Q: A tryptophan on a short helix marks the site on this target, an archaeal PRC-barrel domain protein. How does a nanobody sit against it?

The target sequence: MNAEITSLLEQDVYTQKGIYVGRVDDAVLDPDNGVVSGLALGDVNRDLFDSKGKGIVIPYRWVTAVGDIIIIRHLSRNAKAEPKVS

The starting nanobody: QVQLVESGGGLVQAGGSLRLSCAASGSISSLYLMGWYRQAPGKQRELVAAIVGGSYTDYADSVKGRFTISRGNAKNTVYLQMNSLSVEDTAVYYCAANADDYLIILDDEESYDYWGQGTQVTVSS

Predicted complex (target, then binder):
């Protein structure tokens, strides 16, 4: 588990549609159990997010593939809005 | 619903230190995002520091090296240790949080669902 954290660093993140999201600056760990719960991204695509130069944190459950790049589930054009839960 | 209560504000001389505390009630699970914003007179509210998950932290450039955010031993408690204070740090400081692990934009107030009422910090020269 901890070895996988270092393999995530500096990887580029794309949506399933191939839209660039950002680059992994750090892994975010769950405060209770220490497993990866999110990815802190820098170099954020400003067309997707209004981050004002700060990074974003995406939940790790959005990751669908990890390889030479990281793929997350596709976000709508309103990526700032919270997804609706049904 | 989650309620946030700040404490520890007050008057301090320049060069001094203060420690702000924020405790959340109404949530049995750990709040994923907790942080501090501040609003100085005549200025827009700005991010000071945030902690995400267990230990991932980020800071405004103006406070790096002087301020430290940390989680307390009590669940959903966060501290802001403020050292080397200057007059420019005078502001109302707000605790802010989000319970869910959705997308977080650290310096966007819309990432924070819950806000405290604020605590005044005044730094005298």

A: With each chain numbered sequentially, that tryptophan is the target's Trp62, which joins Phe49 and Ile56 around the binder's Leu103, in CDR3. The binder's Ile104 makes a backbone hydrogen bond with target Val57, while CDR1 and CDR2 gather around target Val28. The structures and the effects on binding are all computational predictions, not measured in any experiment.

Q: What about proline in place of the binder's Gly54, with phenylalanine in place of Tyr102?

A: The pair is expected to hurt. Gly54, in CDR2, makes a backbone hydrogen bond with target Leu29, and Tyr102, in CDR3, only grazes the target. This candidate cannot be placed reliably. Proline's missing amide hydrogen could be responsible, but the two substitutions are not separated.

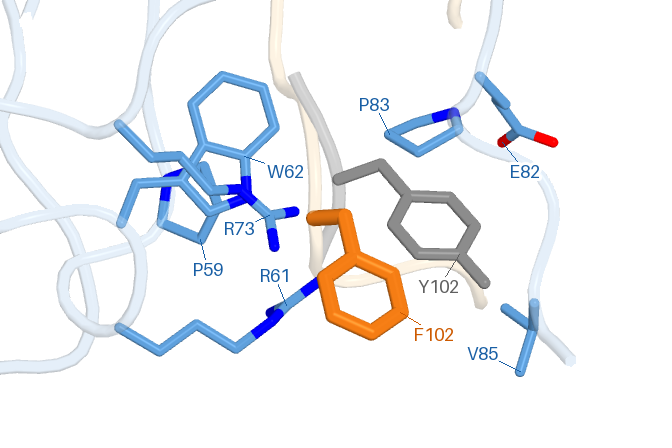
Phenylalanine (orange) in place of Tyr102 (gray), laid onto the earlier pose, with target residues including Pro59, Arg61 and Glu82 in blue. The close-ups each come from a single predicted structure, whose polar contacts are dashed; a bond that most other predictions lack is treated as absent in the text.

Q: And lysine in place of Tyr102?

A: The modelled interaction gets stronger, and this becomes the parent sequence, the basis for further substitutions. Tyrosine brushes target Val57, Pro59, Arg61, Glu82 and Pro83; lysine brushes only Val57 and Pro59. These light contacts do not explain the gain.

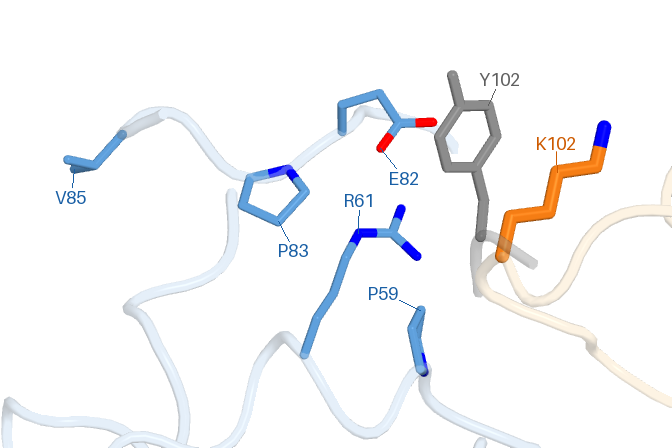
Lysine in place of Tyr102, near target Pro59, Arg61 and Glu82.

Q: What does serine in place of Glu110 do?

A: The prediction holds level, so the parent sequence stays. Neither residue at this CDR3 position touches the target consistently. A like-charge approach between binder Lys64 and target Lys54 disappears, without evident benefit.

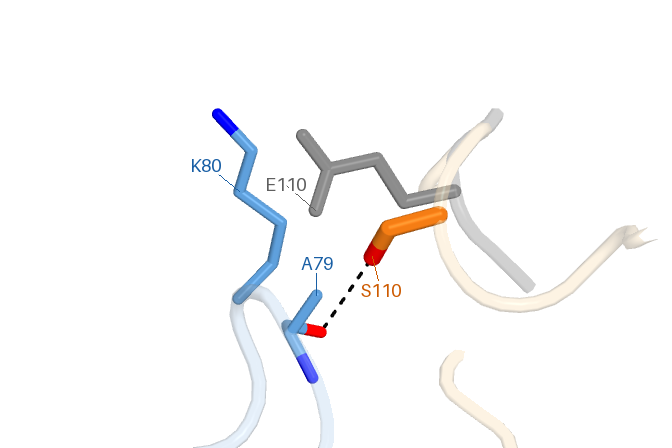
Serine in place of Glu110, with target Ala79 and Lys80.

Q: How about tryptophan in place of Ile104, plus tyrosine in place of Ile105?

A: Together they are expected to hurt badly. In the parent sequence, Ile104 bonds to and rests against target Val57, while Ile105 meets target Ser51 and Ile56. With both rings, no dependable arrangement emerges, perhaps because they crowd the target's strand.

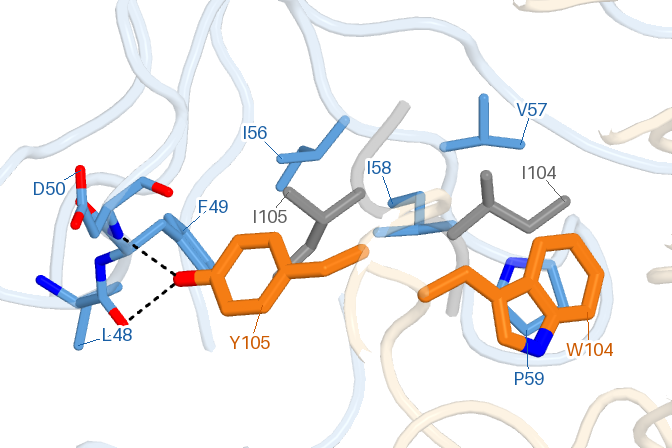
Tryptophan in place of Ile104 and tyrosine in place of Ile105, with target Phe49, Ile56 and Val57.

Q: Glycine in place of Leu106?

A: The modelled interaction gets much weaker. Leucine only skims target Gly55, yet with glycine the binder's placement becomes uncertain. Lost contact hardly accounts for that; glycine's flexibility may unsettle CDR3.

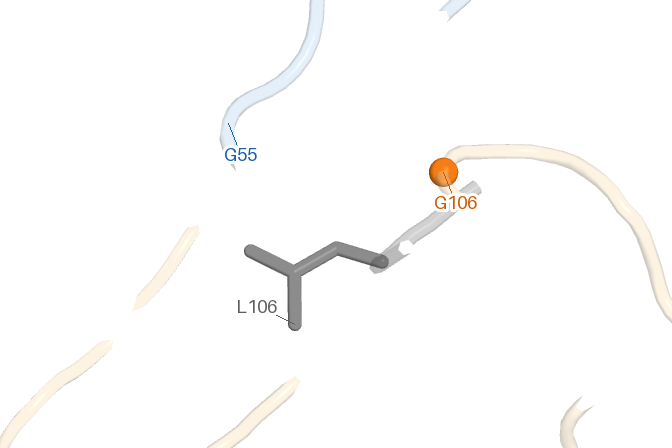
Glycine in place of Leu106, laid onto the earlier pose beside target Gly55.

Q: In CDR1, what happens with phenylalanine in place of Ser30?

A: Predicted binding is about the same, and serine stays. Its hydrogen bond to target Asp32 and contact with target Pro31 vanish, and the ring finds no lasting partner. The binder's Tyr32, Val52 and Gly54 also lose contacts, so the even result is hard to explain.

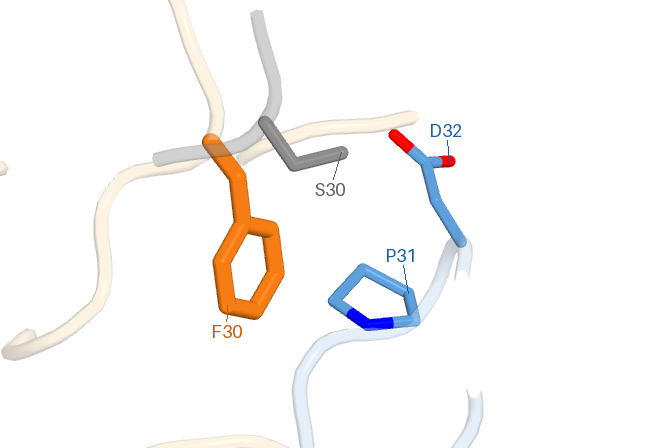
Phenylalanine in place of Ser30, near target Pro31 and Asp32.

Q: What of glutamine in place of Tyr59, with tyrosine in place of Ile104?

A: This combination is expected to hurt. In the parent sequence, CDR2's Tyr59 has a backbone hydrogen bond to target Lys54, and Ile104 pairs with target Val57. The candidate yields no trustworthy complex, and neither substitution can be blamed alone.

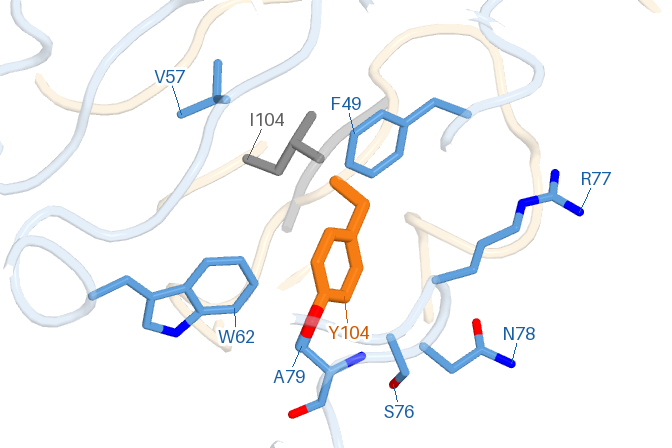
Tyrosine in place of Ile104, with target Phe49, Val57 and Trp62.

Q: And just phenylalanine in place of Ile104?

A: That makes the modelled interaction far weaker. Isoleucine's pairing with target Val57 gives way to an uncertain placement. A ring here is enough to do the damage, which suggests the position suits a compact side chain.

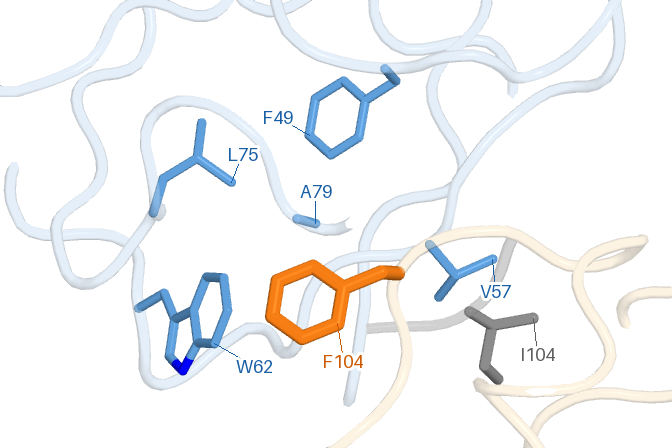
Phenylalanine in place of Ile104, with target Phe49, Val57 and Trp62.

Q: Tyrosine in place of Asp107?

A: Little change is expected, and it is not carried forward. This CDR3 aspartate lies against target Lys52 and Lys54, whereas tyrosine keeps only Lys54. The binder's Ile105 also slips off target Ile56.

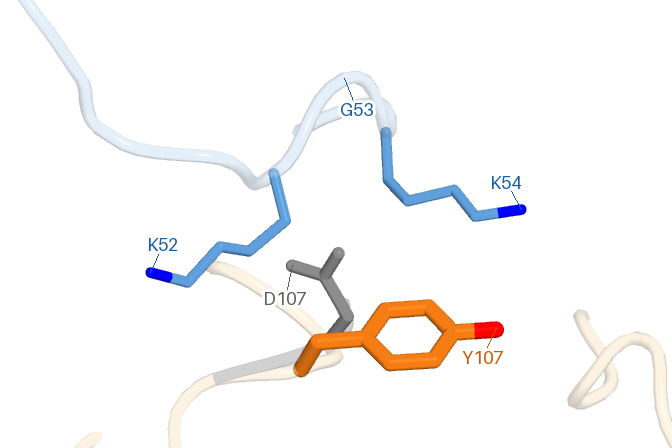
Tyrosine in place of Asp107, near target Lys52, Gly53 and Lys54.

Q: How does glutamate in place of Ser29 fare?

A: It is neutral in the prediction, so the parent sequence stands. Neither side chain at this CDR1 position settles against the target, so the added charge probably has nothing to pair with.

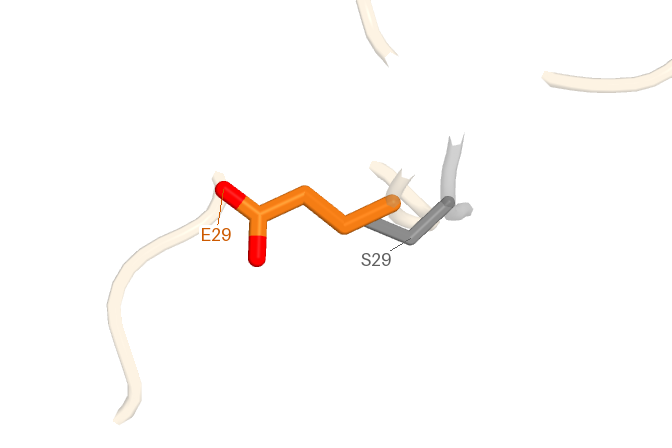
Glutamate in place of Ser29, with the old binder laid onto the new pose and no target residue close enough to draw.

Q: What about alanine in place of Gly54?

A: It is expected to help, and it joins the parent sequence. Alanine keeps the backbone hydrogen bond with target Leu29 and adds packing against that residue. Its methyl group plausibly supplies hydrophobic contact while, unlike proline, leaving the amide hydrogen available.

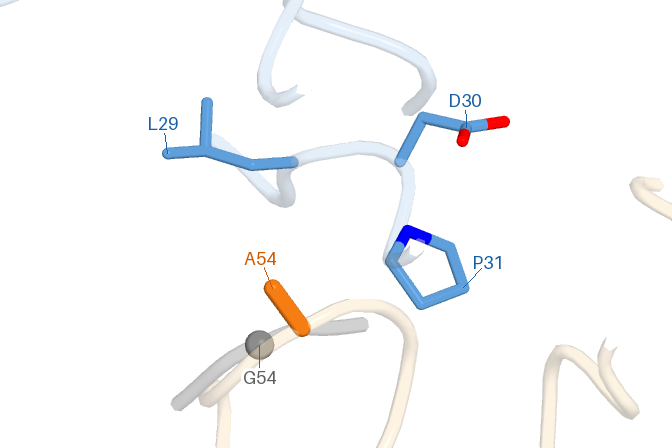
Alanine in place of Gly54, beside target Leu29, Asp30 and Pro31.

Q: Valine in place of Leu103?

A: The modelled interaction weakens. Both residues touch target Phe49, Ile56, Trp62 and Ala79, and the candidate even gains contacts elsewhere, including a salt bridge from binder Asp58 to target Lys54. The shorter valine may fill this hydrophobic pocket less snugly.

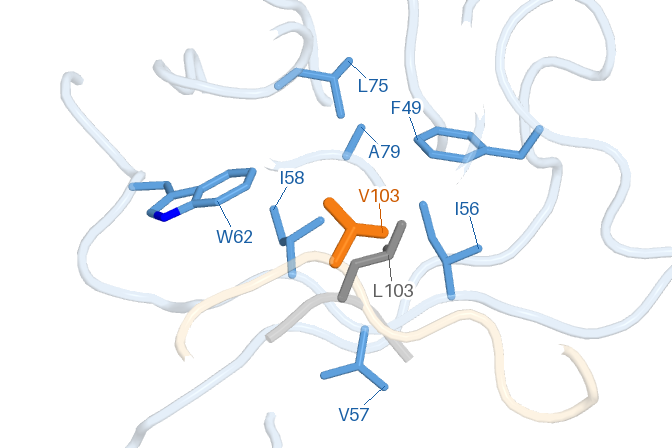
Valine in place of Leu103, among target Phe49, Ile56, Trp62 and Ala79.

Q: What comes of methionine in place of Ile104?

A: It is expected to hurt. The backbone bond and packing with target Val57 both survive, so the contacts offer no clear cause. One possibility is that isoleucine, branched close to the backbone, supports a strand-like shape better than methionine or the aromatic residues do.

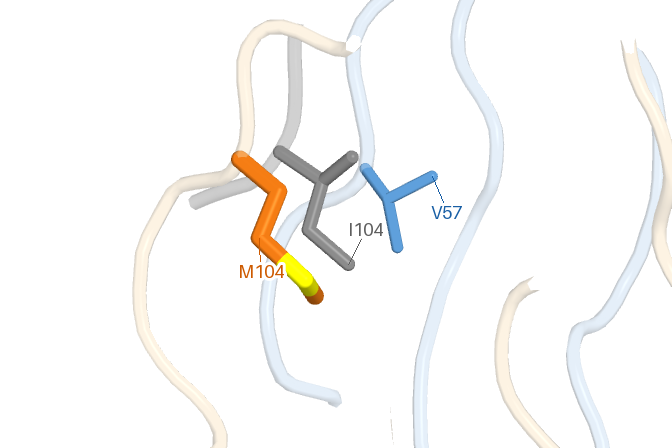
Methionine in place of Ile104, beside target Val57.

Q: And isoleucine in place of Leu103?

A: Predicted binding gets weaker. Isoleucine retains target Phe49, Ile56 and Trp62, and trades Ala79 for Ile58 and Leu75. Since it matches leucine in size, shape probably matters: like valine, it branches nearer the backbone.

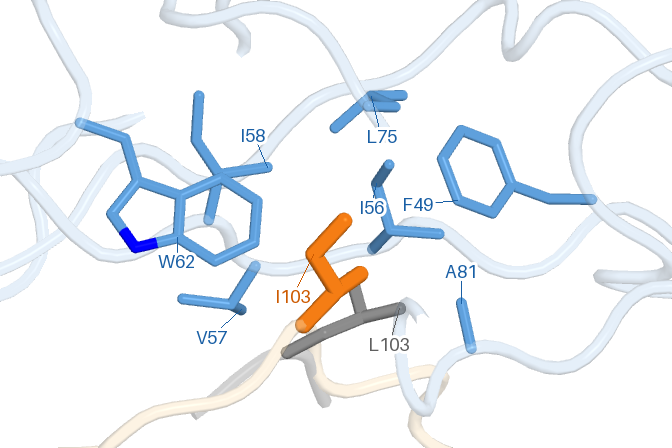
Isoleucine in place of Leu103, among target Phe49, Ile58, Trp62 and Leu75.

Q: How about proline in place of Leu106, with serine in place of Asp107?

A: The modelled interaction strengthens, and both enter the parent sequence. Proline skims target Gly55 as leucine does, while serine gives up target Lys54 for a faint touch on Ser51. Binder Asp101 gains a backbone hydrogen bond to target Arg61, Leu103 exchanges target Ala79 for Ala81, and Ile104 loses its packing against target Val57. Proline may stiffen the loop where glycine loosens it, but the credit belongs to the pair.

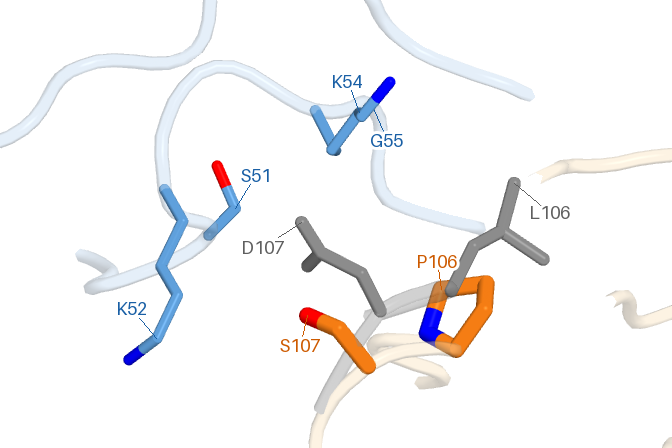
Proline in place of Leu106 and serine in place of Asp107, near target Ser51, Lys54 and Gly55.

Q: Arginine in place of Lys102?

A: No real difference is predicted, so lysine remains. Both are positively charged and lightly touch target Val57 and Pro59. Binder Leu103 loses contact with target Ala81, at no apparent cost.

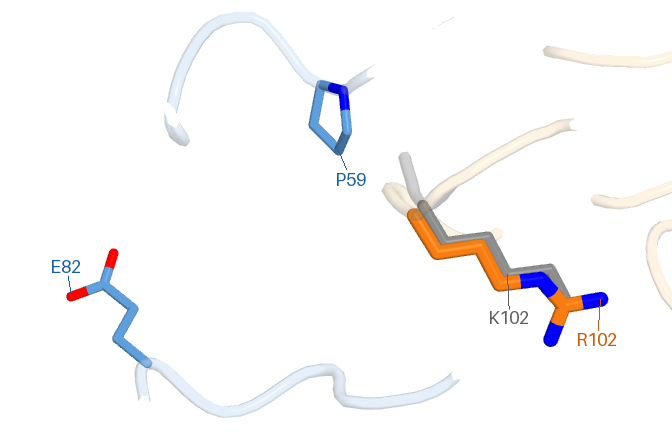
Arginine in place of Lys102, near target Pro59 and Glu82.

Q: In this altered loop, what does isoleucine in place of Leu103 do?

A: Again it is expected to hurt. It keeps target Phe49, Ile56 and Trp62 but reaches Ile58 and Leu75 instead of Ala81 and Glu82, and binder Ser30 loses target Pro31. The preference for leucine seems to hold in both loops.

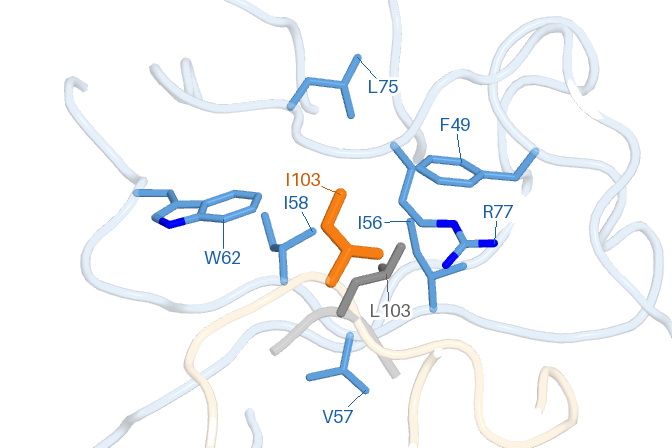
Isoleucine in place of Leu103, with target Phe49, Ile56, Ile58 and Trp62.

Q: What about tyrosine in place of Asp101?

A: It is expected to help, and it is kept. Aspartate's salt bridge with target Arg61 goes, but the backbone hydrogen bond remains. Tyrosine lies against target Asp30 and Ser37 and hydrogen-bonds to Asp30, so its longer reach and polar tip apparently outweigh the lost charge pair.

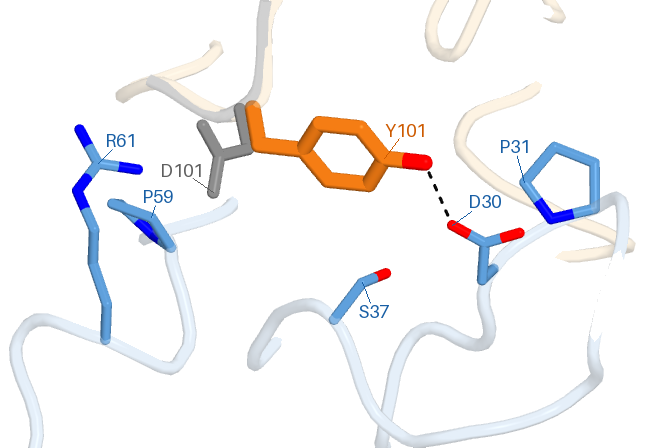
Tyrosine in place of Asp101, with target Asp30, Ser37 and Arg61.

Q: Which candidate is best overall?

A: The one combining Ala54, Tyr101, Lys102, Pro106 and Ser107. Its interface is confidently modelled, and its predicted interaction is far stronger than the starting nanobody's.

Its sequence: QVQLVESGGGLVQAGGSLRLSCAASGSISSLYLMGWYRQAPGKQRELVAAIVGASYTDYADSVKGRFTISRGNAKNTVYLQMNSLSVEDTAVYYCAANADYKLIIPSDEESYDYWGQGTQVTVSS

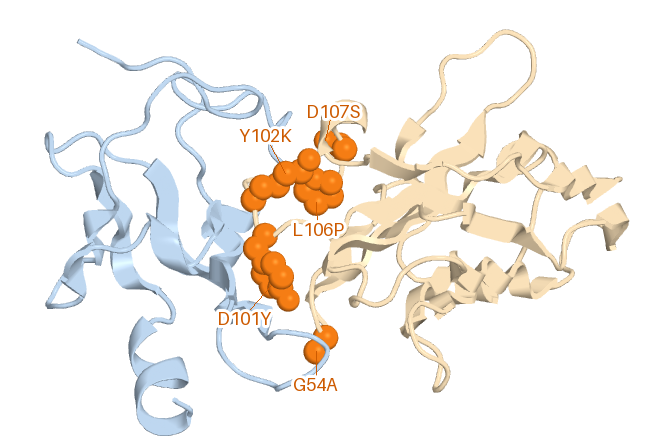
The whole final complex, with the target pale blue, the binder pale orange and side chains that differ from the start as orange spheres.

Q: So what does this target want from a binder?

A: The predictions favor a CDR3 with leucine at 103 against the target's Phe49, Ile56 and Trp62, and isoleucine at 104 pairing with the backbone of target Val57. They also favor tyrosine at 101 reaching target Asp30, lysine or arginine at 102, and Pro106 together with Ser107. In CDR2, alanine at 54 suits target Leu29, while the binder's Val52 and Tyr56 join CDR1's Tyr32 in covering target Val28.

They disfavor valine or isoleucine at 103, rings or methionine at 104, glycine at 106 and possibly proline at 54. The substitutions at binder positions 29, 30 and 110 make little predicted difference.